The starting design was an antibody Fv directed against YolD-like protein, with loops from both VH and VL resting on a patch of the target's strands and neighbouring loops.

Target sequence: MTKNEKPKKNLIKLFSNSSYRFISDFLNDSAEKRAQEQANENIFLKLKMAALQNSLVVIQVQDEKDEEKFQTISGWLPKVVTNDSIVIRTQENQLVMLTIDRIKKVTTLSPSGDQESISR

Starting design: VH: QVQLVQSGAEVKKPGASVKVSCKAFGYIFPRDSIHWVRQAPGQGLEWVGWILWGNGKTNYAQKFQGRVTMTRDTSISTAYMELSRLRSDDTAVYYCAREDSKTFVSDIWGQGTMVTVSS VL: DIQMTQSPSSVSASVGDRVTIACRASESIIYQVNWYQQRPGKAPQLLIYAADKLDSGVPSRFSGSGSGTDFTLTINSLQPEDFATYYCQQGLGYPATFGGGTKLEIK

Predicted structure:
């Protein structure tokens, strides 16, 4: 089952004018699609664990204007985390929605102070 | 396990101010917020704003900007909402509610405070 | 601001009936909808959060569903204590807007 395409339900709200990227040319590469699905799953599981532990997360998404730069969002997740999108409460108490497929790196700070990261 | 108890009903004249208190019994985490929501008689719920418990930052609905002030005193576990330049259409029950920083939802509500504004 | 449109505004039903209440957001709120029950003269009480998660102690006859912009609250086999007003609320942004409410009345 390599044609299961998750619809993009929400744009990143604070990044609403971000390019949607011309991803269509790459969606027919089944090896690349499987790698992206695995990366999404790994990121989802990391975020779910951080939510359960009430850990601070630092999330990097690709900058809309410069593909070599990232925008950084940090905050906390609610205990409910879905596998296609997340909500983060920032230190300024703002809510930010992100789709998981736009996340490039997640860093968590454990309760003991250990830093752990996962990248796609 | 947290309870919110609000101050009693108020009757005010137009142009006056009212200050409603909301005392918490139980622990309020610094990342929790206290929301204020009002309900005019026979009407729905209208969000007024929030105050972040740990640092006192506030966010007010635009229609209340300039007339509402939210504060809190952590030493007595009490949040306050003050509404000034009262009008008759400010007549409502005013609720405080704790938003849980772990769930992002307002799960604990005070009993409400009726504020009546009449000539 | 995110508008929440709730329907119907009222419904008459009998004990044992099934009732479905709808809520539509003016833009996607993904799964960030909460449902509250308000009995006459009482403060609102949380029933459902994150679209479909029951709050602790809420009977299983209540269920929520939906994502994106369209959400429902379903009450199976109504009980006498379920006659109340129900509100949806979006939890994605501020102002934290509520639907207009649905008054559930006994037939």
């Amino acid at each position: 089952m390599t044609k299961n395409e998750k619809p993009k339900k929400n744009l990143i709200k604070l990044f609403s004018n971000s390019s949607y990227r011309f991803i269509s040319d790459f969606l027919n590469d089944s090896a690349e699609k499987r790698a992206q699905e695995q990366a999404n799953e790994n990121i989802f599981l990391k975020l779910k664990m951080a939510a359960l532990q009430n850990s601070l997360v630092v999330i990097q998404v690709q900058d809309e204007k410069d593909e070599e730069k990232f925008q950084t969002i940090s905050g906390w997740l609610p205990k409910v985390v879905t596998n296609d999108s997340i909500v983060i409460r920032t230190q300024e108490n703002q809510l930010v929605m992100l789709t998981i497929d736009r996340i490039k790196k997640v860093t968590t700070l454990s309760p003991s102070g250990d830093q752990e990261s996962i990248s796609r | 396990q947290v309870q919110l108890v609000q101050s009693g009903a108020e009757v005010k004249k137009p142009g006056a101010s009212v200050k409603v208190s909301c005392k918490a019994f139980g622990y309020i985490f610094p990342r929790d917020s206290i929301h204020w929501v009002r309900q005019a008689p026979g009407q729905g719920l209208e969000w007024v704003g929030w105050i972040l418990w740990g640092n006192g930052k506030t966010n007010y609905a635009q229609k209340f900007q300039g007339r509402v002030t939210m504060t809190r005193d952590t030493s007595i576990s009490t949040a306050y909402m003050e509404l000034s330049r009262l009008r008759s259409d400010d007549t409502a029950v005013y609720y405080c509610a704790r938003e849980d920083s772990k769930t992002f939802v307002s799960d604990i509500w005070g009993q409400g405070t009726m504020v009546t504004v009449s000539s | 601001d995110i508008q929440m449109t709730q329907s119907p505004s009222s419904v008459s039903a009998s004990v044992g009936d099934r009732v479905t209440i709808a809520c539509r957001a003016s833009e996607s709120i993904i799964y960030q909808v909460n449902w509250y029950q308000q009995r006459p003269g009482k403060a609102p009480q949380l029933l459902i959060y994150a679209a479909d998660k029951l709050d602790s102690g809420v009977p299983s006859r209540f269920s929520g569903s939906g994502s994106g912009t369209d959400f429902t609250l379903t009450i199976n086999s109504l009980q006498p204590e379920d006659f109340a007003t129900y509100y949806c609320q979006q939890g994605l942004g501020y102002p934290a807007t509520f639907g207009g409410g649905t008054k559930l009345e006994i037939k």

Residues are numbered sequentially along each chain, not by an antibody scheme. In CDR-H3, VH F104 lay against target L77, P78, V87, R89 and L95, while VH E99 formed a salt bridge with R89. CDR-H1 met target N54 and W76, CDR-H2 met N93, and the VL loops reached V80, T82, V87, R89 and M97.

All structures, and every verdict on whether a swap strengthened, weakened or preserved binding, were computed rather than measured. Each mutant was built from and compared with the parent sequence, meaning the best design up to that point.

## VH T103L

With VH T103L, predicted binding came out stronger than for the parent sequence. This CDR-H3 position rested against target K79 before and after, and leucine may have suited the long hydrocarbon stem of that lysine better than threonine did. VL Y31 also gained a hydrogen bond to the backbone of target V80, and VL L92 met target V87, so the benefit may have been partly indirect. The swap was kept.

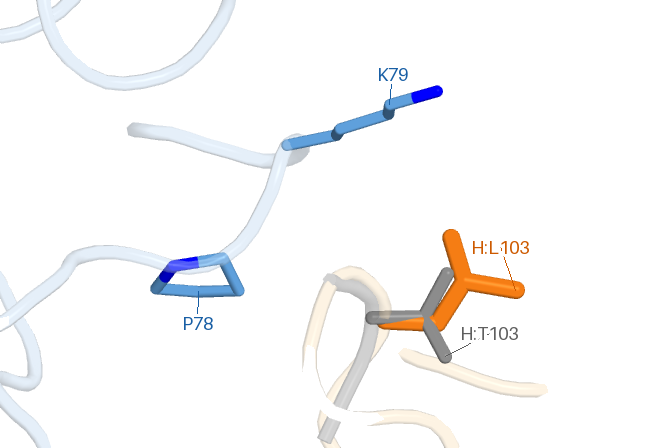
VH T103L beside target P78 and K79, with the old side chain gray, the new one orange and the target residues blue. In every panel, a dashed line is a polar contact in that particular model; the text follows the consensus of the predictions, so the two can differ.

## VL Q32M

VL Q32M, placed in the parent sequence, seemed highly favorable to predicted binding. Both side chains at this CDR-L1 position touched V87 on a target strand, and the only other change was that VL L92 lost contact with target M97. Methionine has roughly the reach of glutamine without the polar amide, which plausibly made it a better neighbour for valine. The swap was carried forward.

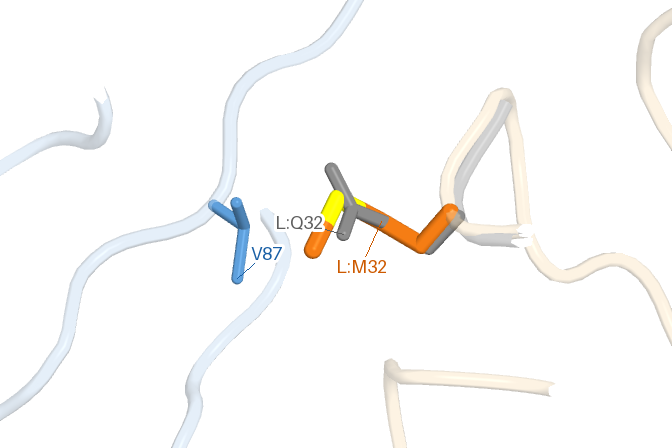
VL Q32M beside target V87.

## VL A50I

With VL A50I, the modelled association with the target seemed to deteriorate. Isoleucine in CDR-L2 leaned on target V80, as alanine had. However, VL Y31 traded its hydrogen bond to the V80 backbone for bonds to target T82 and the S85 backbone, and VL Y94 left target L95. The added bulk probably disturbed how VL was seated, and alanine stayed.

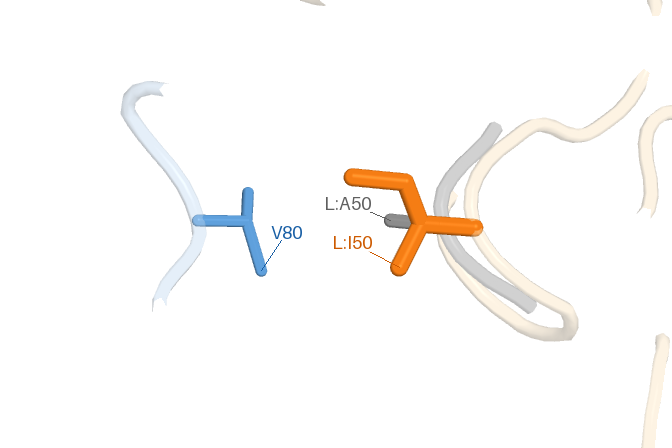
VL A50I beside target V80.

## VL Y31Q

Once VL Y31Q was introduced, the binder was predicted to hold the target more loosely. The CDR-L1 tyrosine had lain against target V80 and T82 and hydrogen-bonded to the V80 backbone. Glutamine kept only the T82 contact, and a new contact between VL L92 and target M97 did not compensate. Tyrosine was retained, its ring and hydroxyl apparently well matched to this target loop.

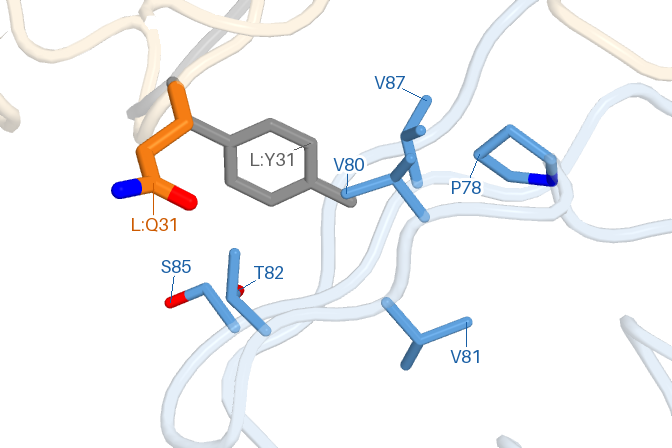
VL Y31Q with target P78, V80, V81, T82, S85 and V87.

## VH R31N

With VH R31N in place, computed binding was weaker than for the parent sequence. Arginine in CDR-H1 had hydrogen-bonded to target N54 and rested on W76, whereas asparagine lost the bond and only grazed the tryptophan. Asparagine can form hydrogen bonds too, but was probably too short here, and it lacks the positive charge that can favor an aromatic partner. Arginine stayed.

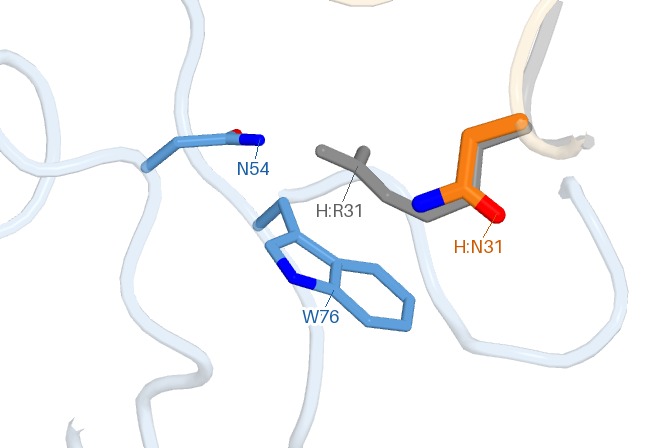
VH R31N with target N54 and W76.

## VH L52T

With VH L52T, predicted binding came out weaker than for the parent sequence. Leucine in CDR-H2 had pressed against target N93, and threonine replaced that packing with a hydrogen bond to the same residue. Polar groups must give up bonds to water before bonding to each other, so the new bond may have been worth less than the lost packing. The swap was dropped.

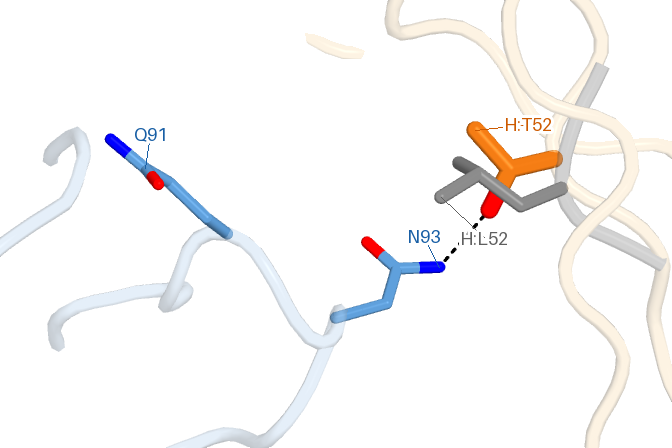
VH L52T with target Q91 and N93.

## VH F104Y

In the parent sequence, VH F104Y seemed highly unfavorable to predicted binding. Tyrosine preserved the ring's contacts with target L77, P78, V87, R89 and L95 and added hydrogen bonds to the target backbone at W76 and R89, while VL Y94 lost its contact with L95. These contacts did not explain so large a loss. One possibility was that the hydroxyl was costly to bury or accommodate in a close-fitting site. Phenylalanine stayed.

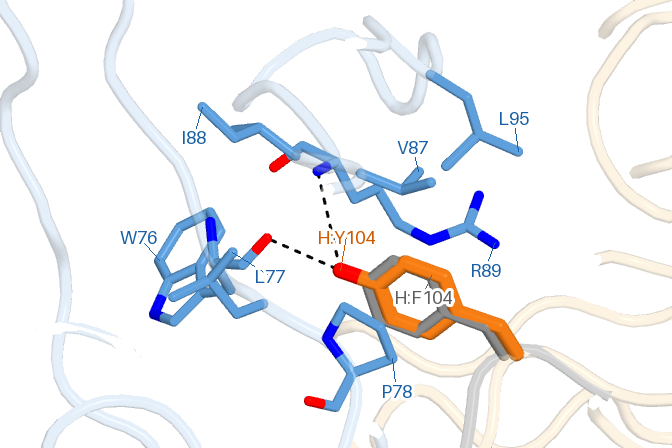
VH F104Y among target W76, L77, P78, V87, R89 and L95.

## VL L92F

Once VL L92F was made, the binder was expected to bind more loosely. Phenylalanine in CDR-L3 kept leucine's contact with target V87 and extended to M97, but nearby VL Y94 came away from target L95. The larger ring may have won its extra reach at the expense of the rest of the loop, and it was not kept.

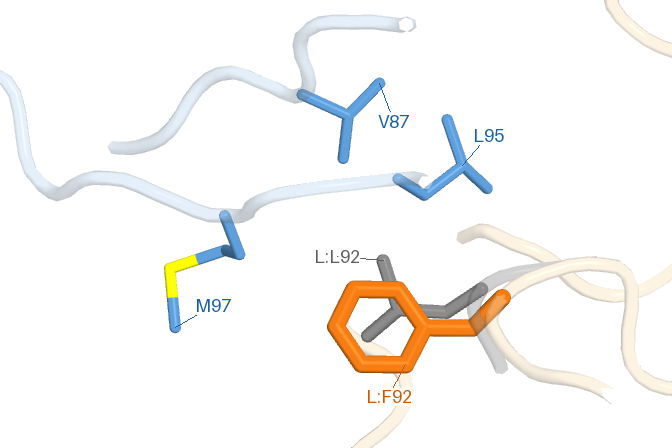
VL L92F with target V87, L95 and M97.

## VH E99S

With VH E99S in place, predicted binding was far weaker than for the parent sequence. The CDR-H3 glutamate had formed a salt bridge with target R89, which a short, neutral serine cannot do. The mutant could not be placed reliably on the target, so its contacts were unknown. Loss of the charge pair was the likely cause, and glutamate was retained.

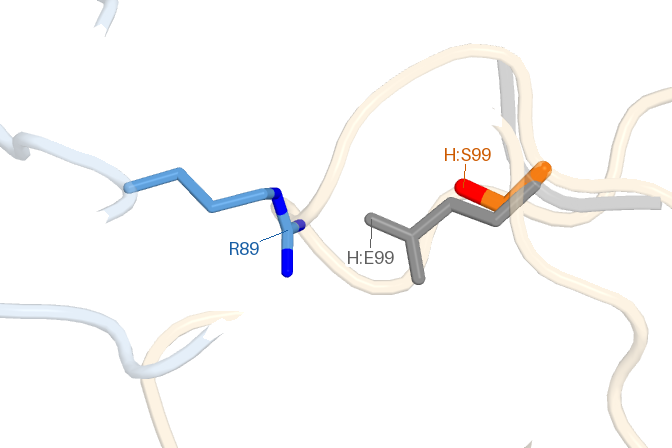
VH E99S near target R89, with the mutant laid onto the pose of the parent sequence.

## VL I30E/Y31L

With VL I30E/Y31L, computed binding came out far weaker than for the parent sequence. In CDR-L1, glutamate kept isoleucine's contacts with target S85 and M97 and added a hydrogen bond to S85. Leucine still touched target T82 but lost tyrosine's packing and backbone bond at V80, while VL L92 gained contact with target M97.

The loss at V80 echoed VL Y31Q, and a charge beside the nonpolar methionine may have added a penalty. Neither swap was tried alone, so their shares could not be separated. Both were dropped.

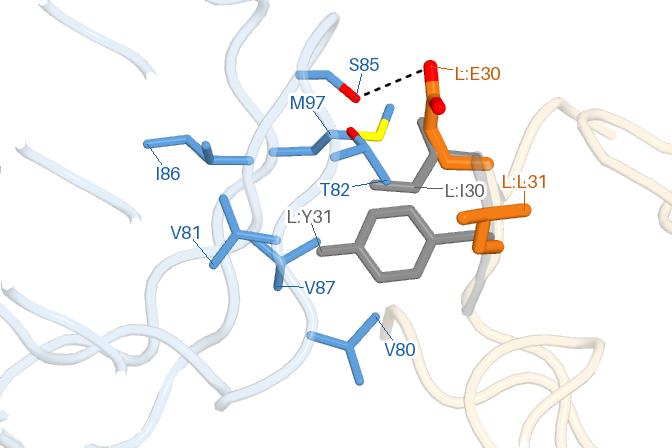
VL I30E/Y31L with target V80, T82, S85, V87 and M97.

## VL M32Y

Placed in the parent sequence, VL M32Y seemed very unfavorable to modelled binding. Tyrosine still met target V87 and also reached P78, so the contacts alone did not account for the drop. Since methionine also outperformed glutamine, the position appeared to prefer a flexible, nonpolar side chain to either an amide or a rigid ring with a polar tip. Methionine stayed.

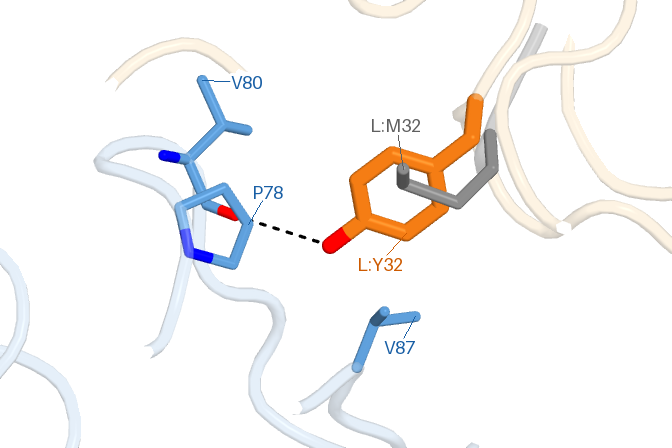
VL M32Y with target P78, V80 and V87.

## VH F104W

With VH F104W, the predicted association seemed to deteriorate sharply. Tryptophan touched everything phenylalanine had, plus target I88, but VL I30 lost target S85 and VL M32 lost target V87. The bigger ring system may have fitted only by displacing CDR-L1, which shows why a swap has to be read across the whole interface. It was not carried forward.

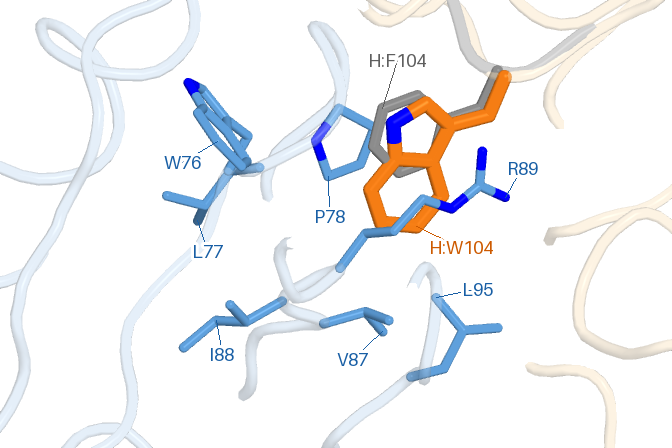
VH F104W among target L77, P78, V87, I88, R89 and L95, with the old binder laid onto the new pose.

## VH F104V

Once VH F104V was introduced, the binder was predicted to bind far more loosely. Valine reached only target P78 and L95, giving up L77, V87 and R89. VL Y94 also lost both its hydrogen bond to target R89 and its contact with L95. Valine probably underfilled the site. With the tyrosine and tryptophan mutants, this suggested a site sensitive to both size and polarity, and phenylalanine remained.

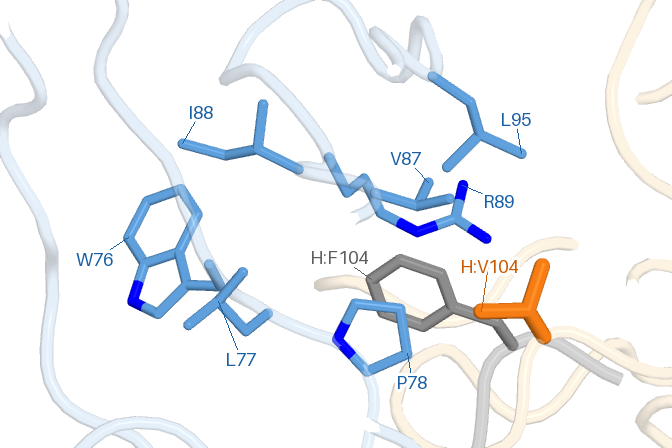
VH F104V among target L77, P78, V87, R89 and L95.

## VH K102H/VL K53T

With VH K102H/VL K53T in place, predicted binding was stronger than for the parent sequence. Histidine in CDR-H3 preserved lysine's contact with target N54 and the backbone-to-backbone hydrogen bond with K79. It added packing against K79 and a hydrogen bond to the backbone of A51, in a target helix. In CDR-L2, threonine only brushed target V80, where lysine had rested. Elsewhere, VH K57 gained a hydrogen bond to the backbone of target E92.

The histidine contacts offered one explanation, and removing positive charge near target K79 offered another. Because the swaps came together, neither could be credited alone. Both were kept.

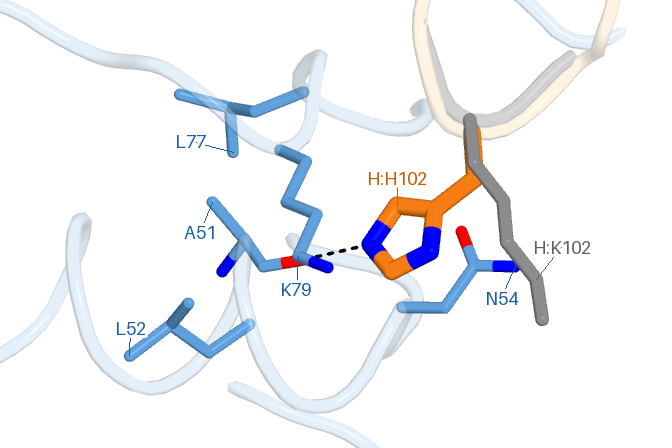
VH K102H with target A51, L52, N54, L77 and K79.

## VL V33L

With VL V33L, predicted binding came out about equal to that of the parent sequence. Neither valine nor leucine at this CDR-L1 position made lasting contact with the target, so the conservative change presumably left the binding surface much as it was. Valine stayed.

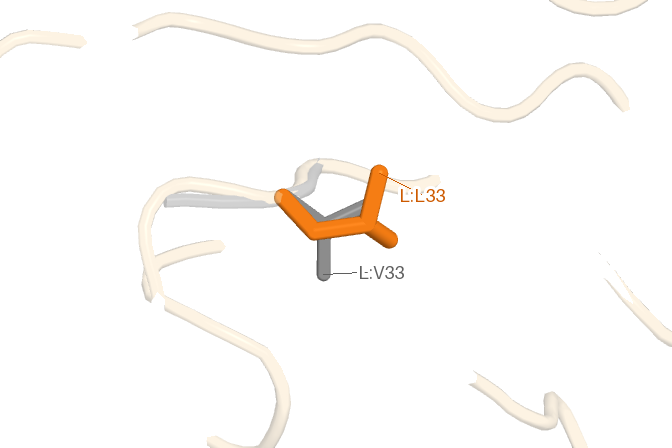
VL V33L, with the old binder laid onto the new pose and no target residue close enough to draw.

## The resulting design

The best design overall carried VH K102H/T103L and VL Q32M/K53T. Its predicted binding was far stronger than that of the starting design, and its interface was modelled with confidence.

Final design: VH: QVQLVQSGAEVKKPGASVKVSCKAFGYIFPRDSIHWVRQAPGQGLEWVGWILWGNGKTNYAQKFQGRVTMTRDTSISTAYMELSRLRSDDTAVYYCAREDSHLFVSDIWGQGTMVTVSS VL: DIQMTQSPSSVSASVGDRVTIACRASESIIYMVNWYQQRPGKAPQLLIYAADTLDSGVPSRFSGSGSGTDFTLTINSLQPEDFATYYCQQGLGYPATFGGGTKLEIK

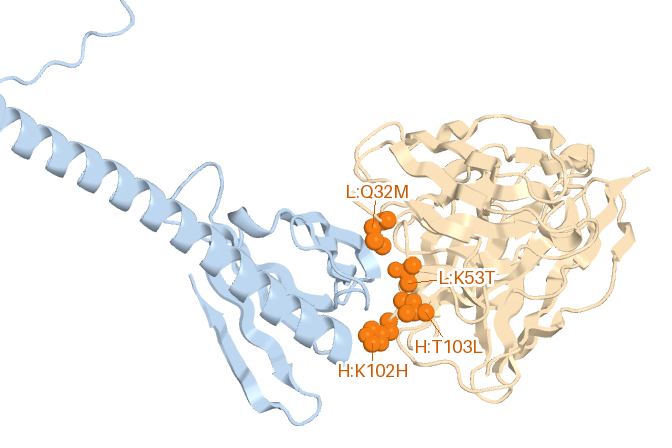
The whole final complex, with the target pale blue, the binder pale orange and the side chains that differ from the start as orange spheres.

The predictions favored a binder built around the target surface formed by L77, P78, V87, R89 and L95. That meant phenylalanine at VH 104 to cover the patch, glutamate at VH 99 to pair with R89, and flexible, nonpolar methionine at VL 32 against V87.

Around this core, they favored tyrosine at VL 31 for the target's V80 loop, a long arginine at VH 31 for target N54 and W76, and a small alanine at VL 50. Leucine was preferred at VH 52, VH 103 and VL 92, facing target N93, K79 and V87 respectively. Histidine at VH 102 and threonine at VL 53 were supported only as a pair.

The predictions argued against removing the salt bridge, changing the size or polarity of VH F104, giving up the hold of VL Y31 on target V80, or adding bulk at VL 32, 50 or 92. Extra hydrogen bonds or contacts did not by themselves improve predicted binding, and often came at the cost of existing packing.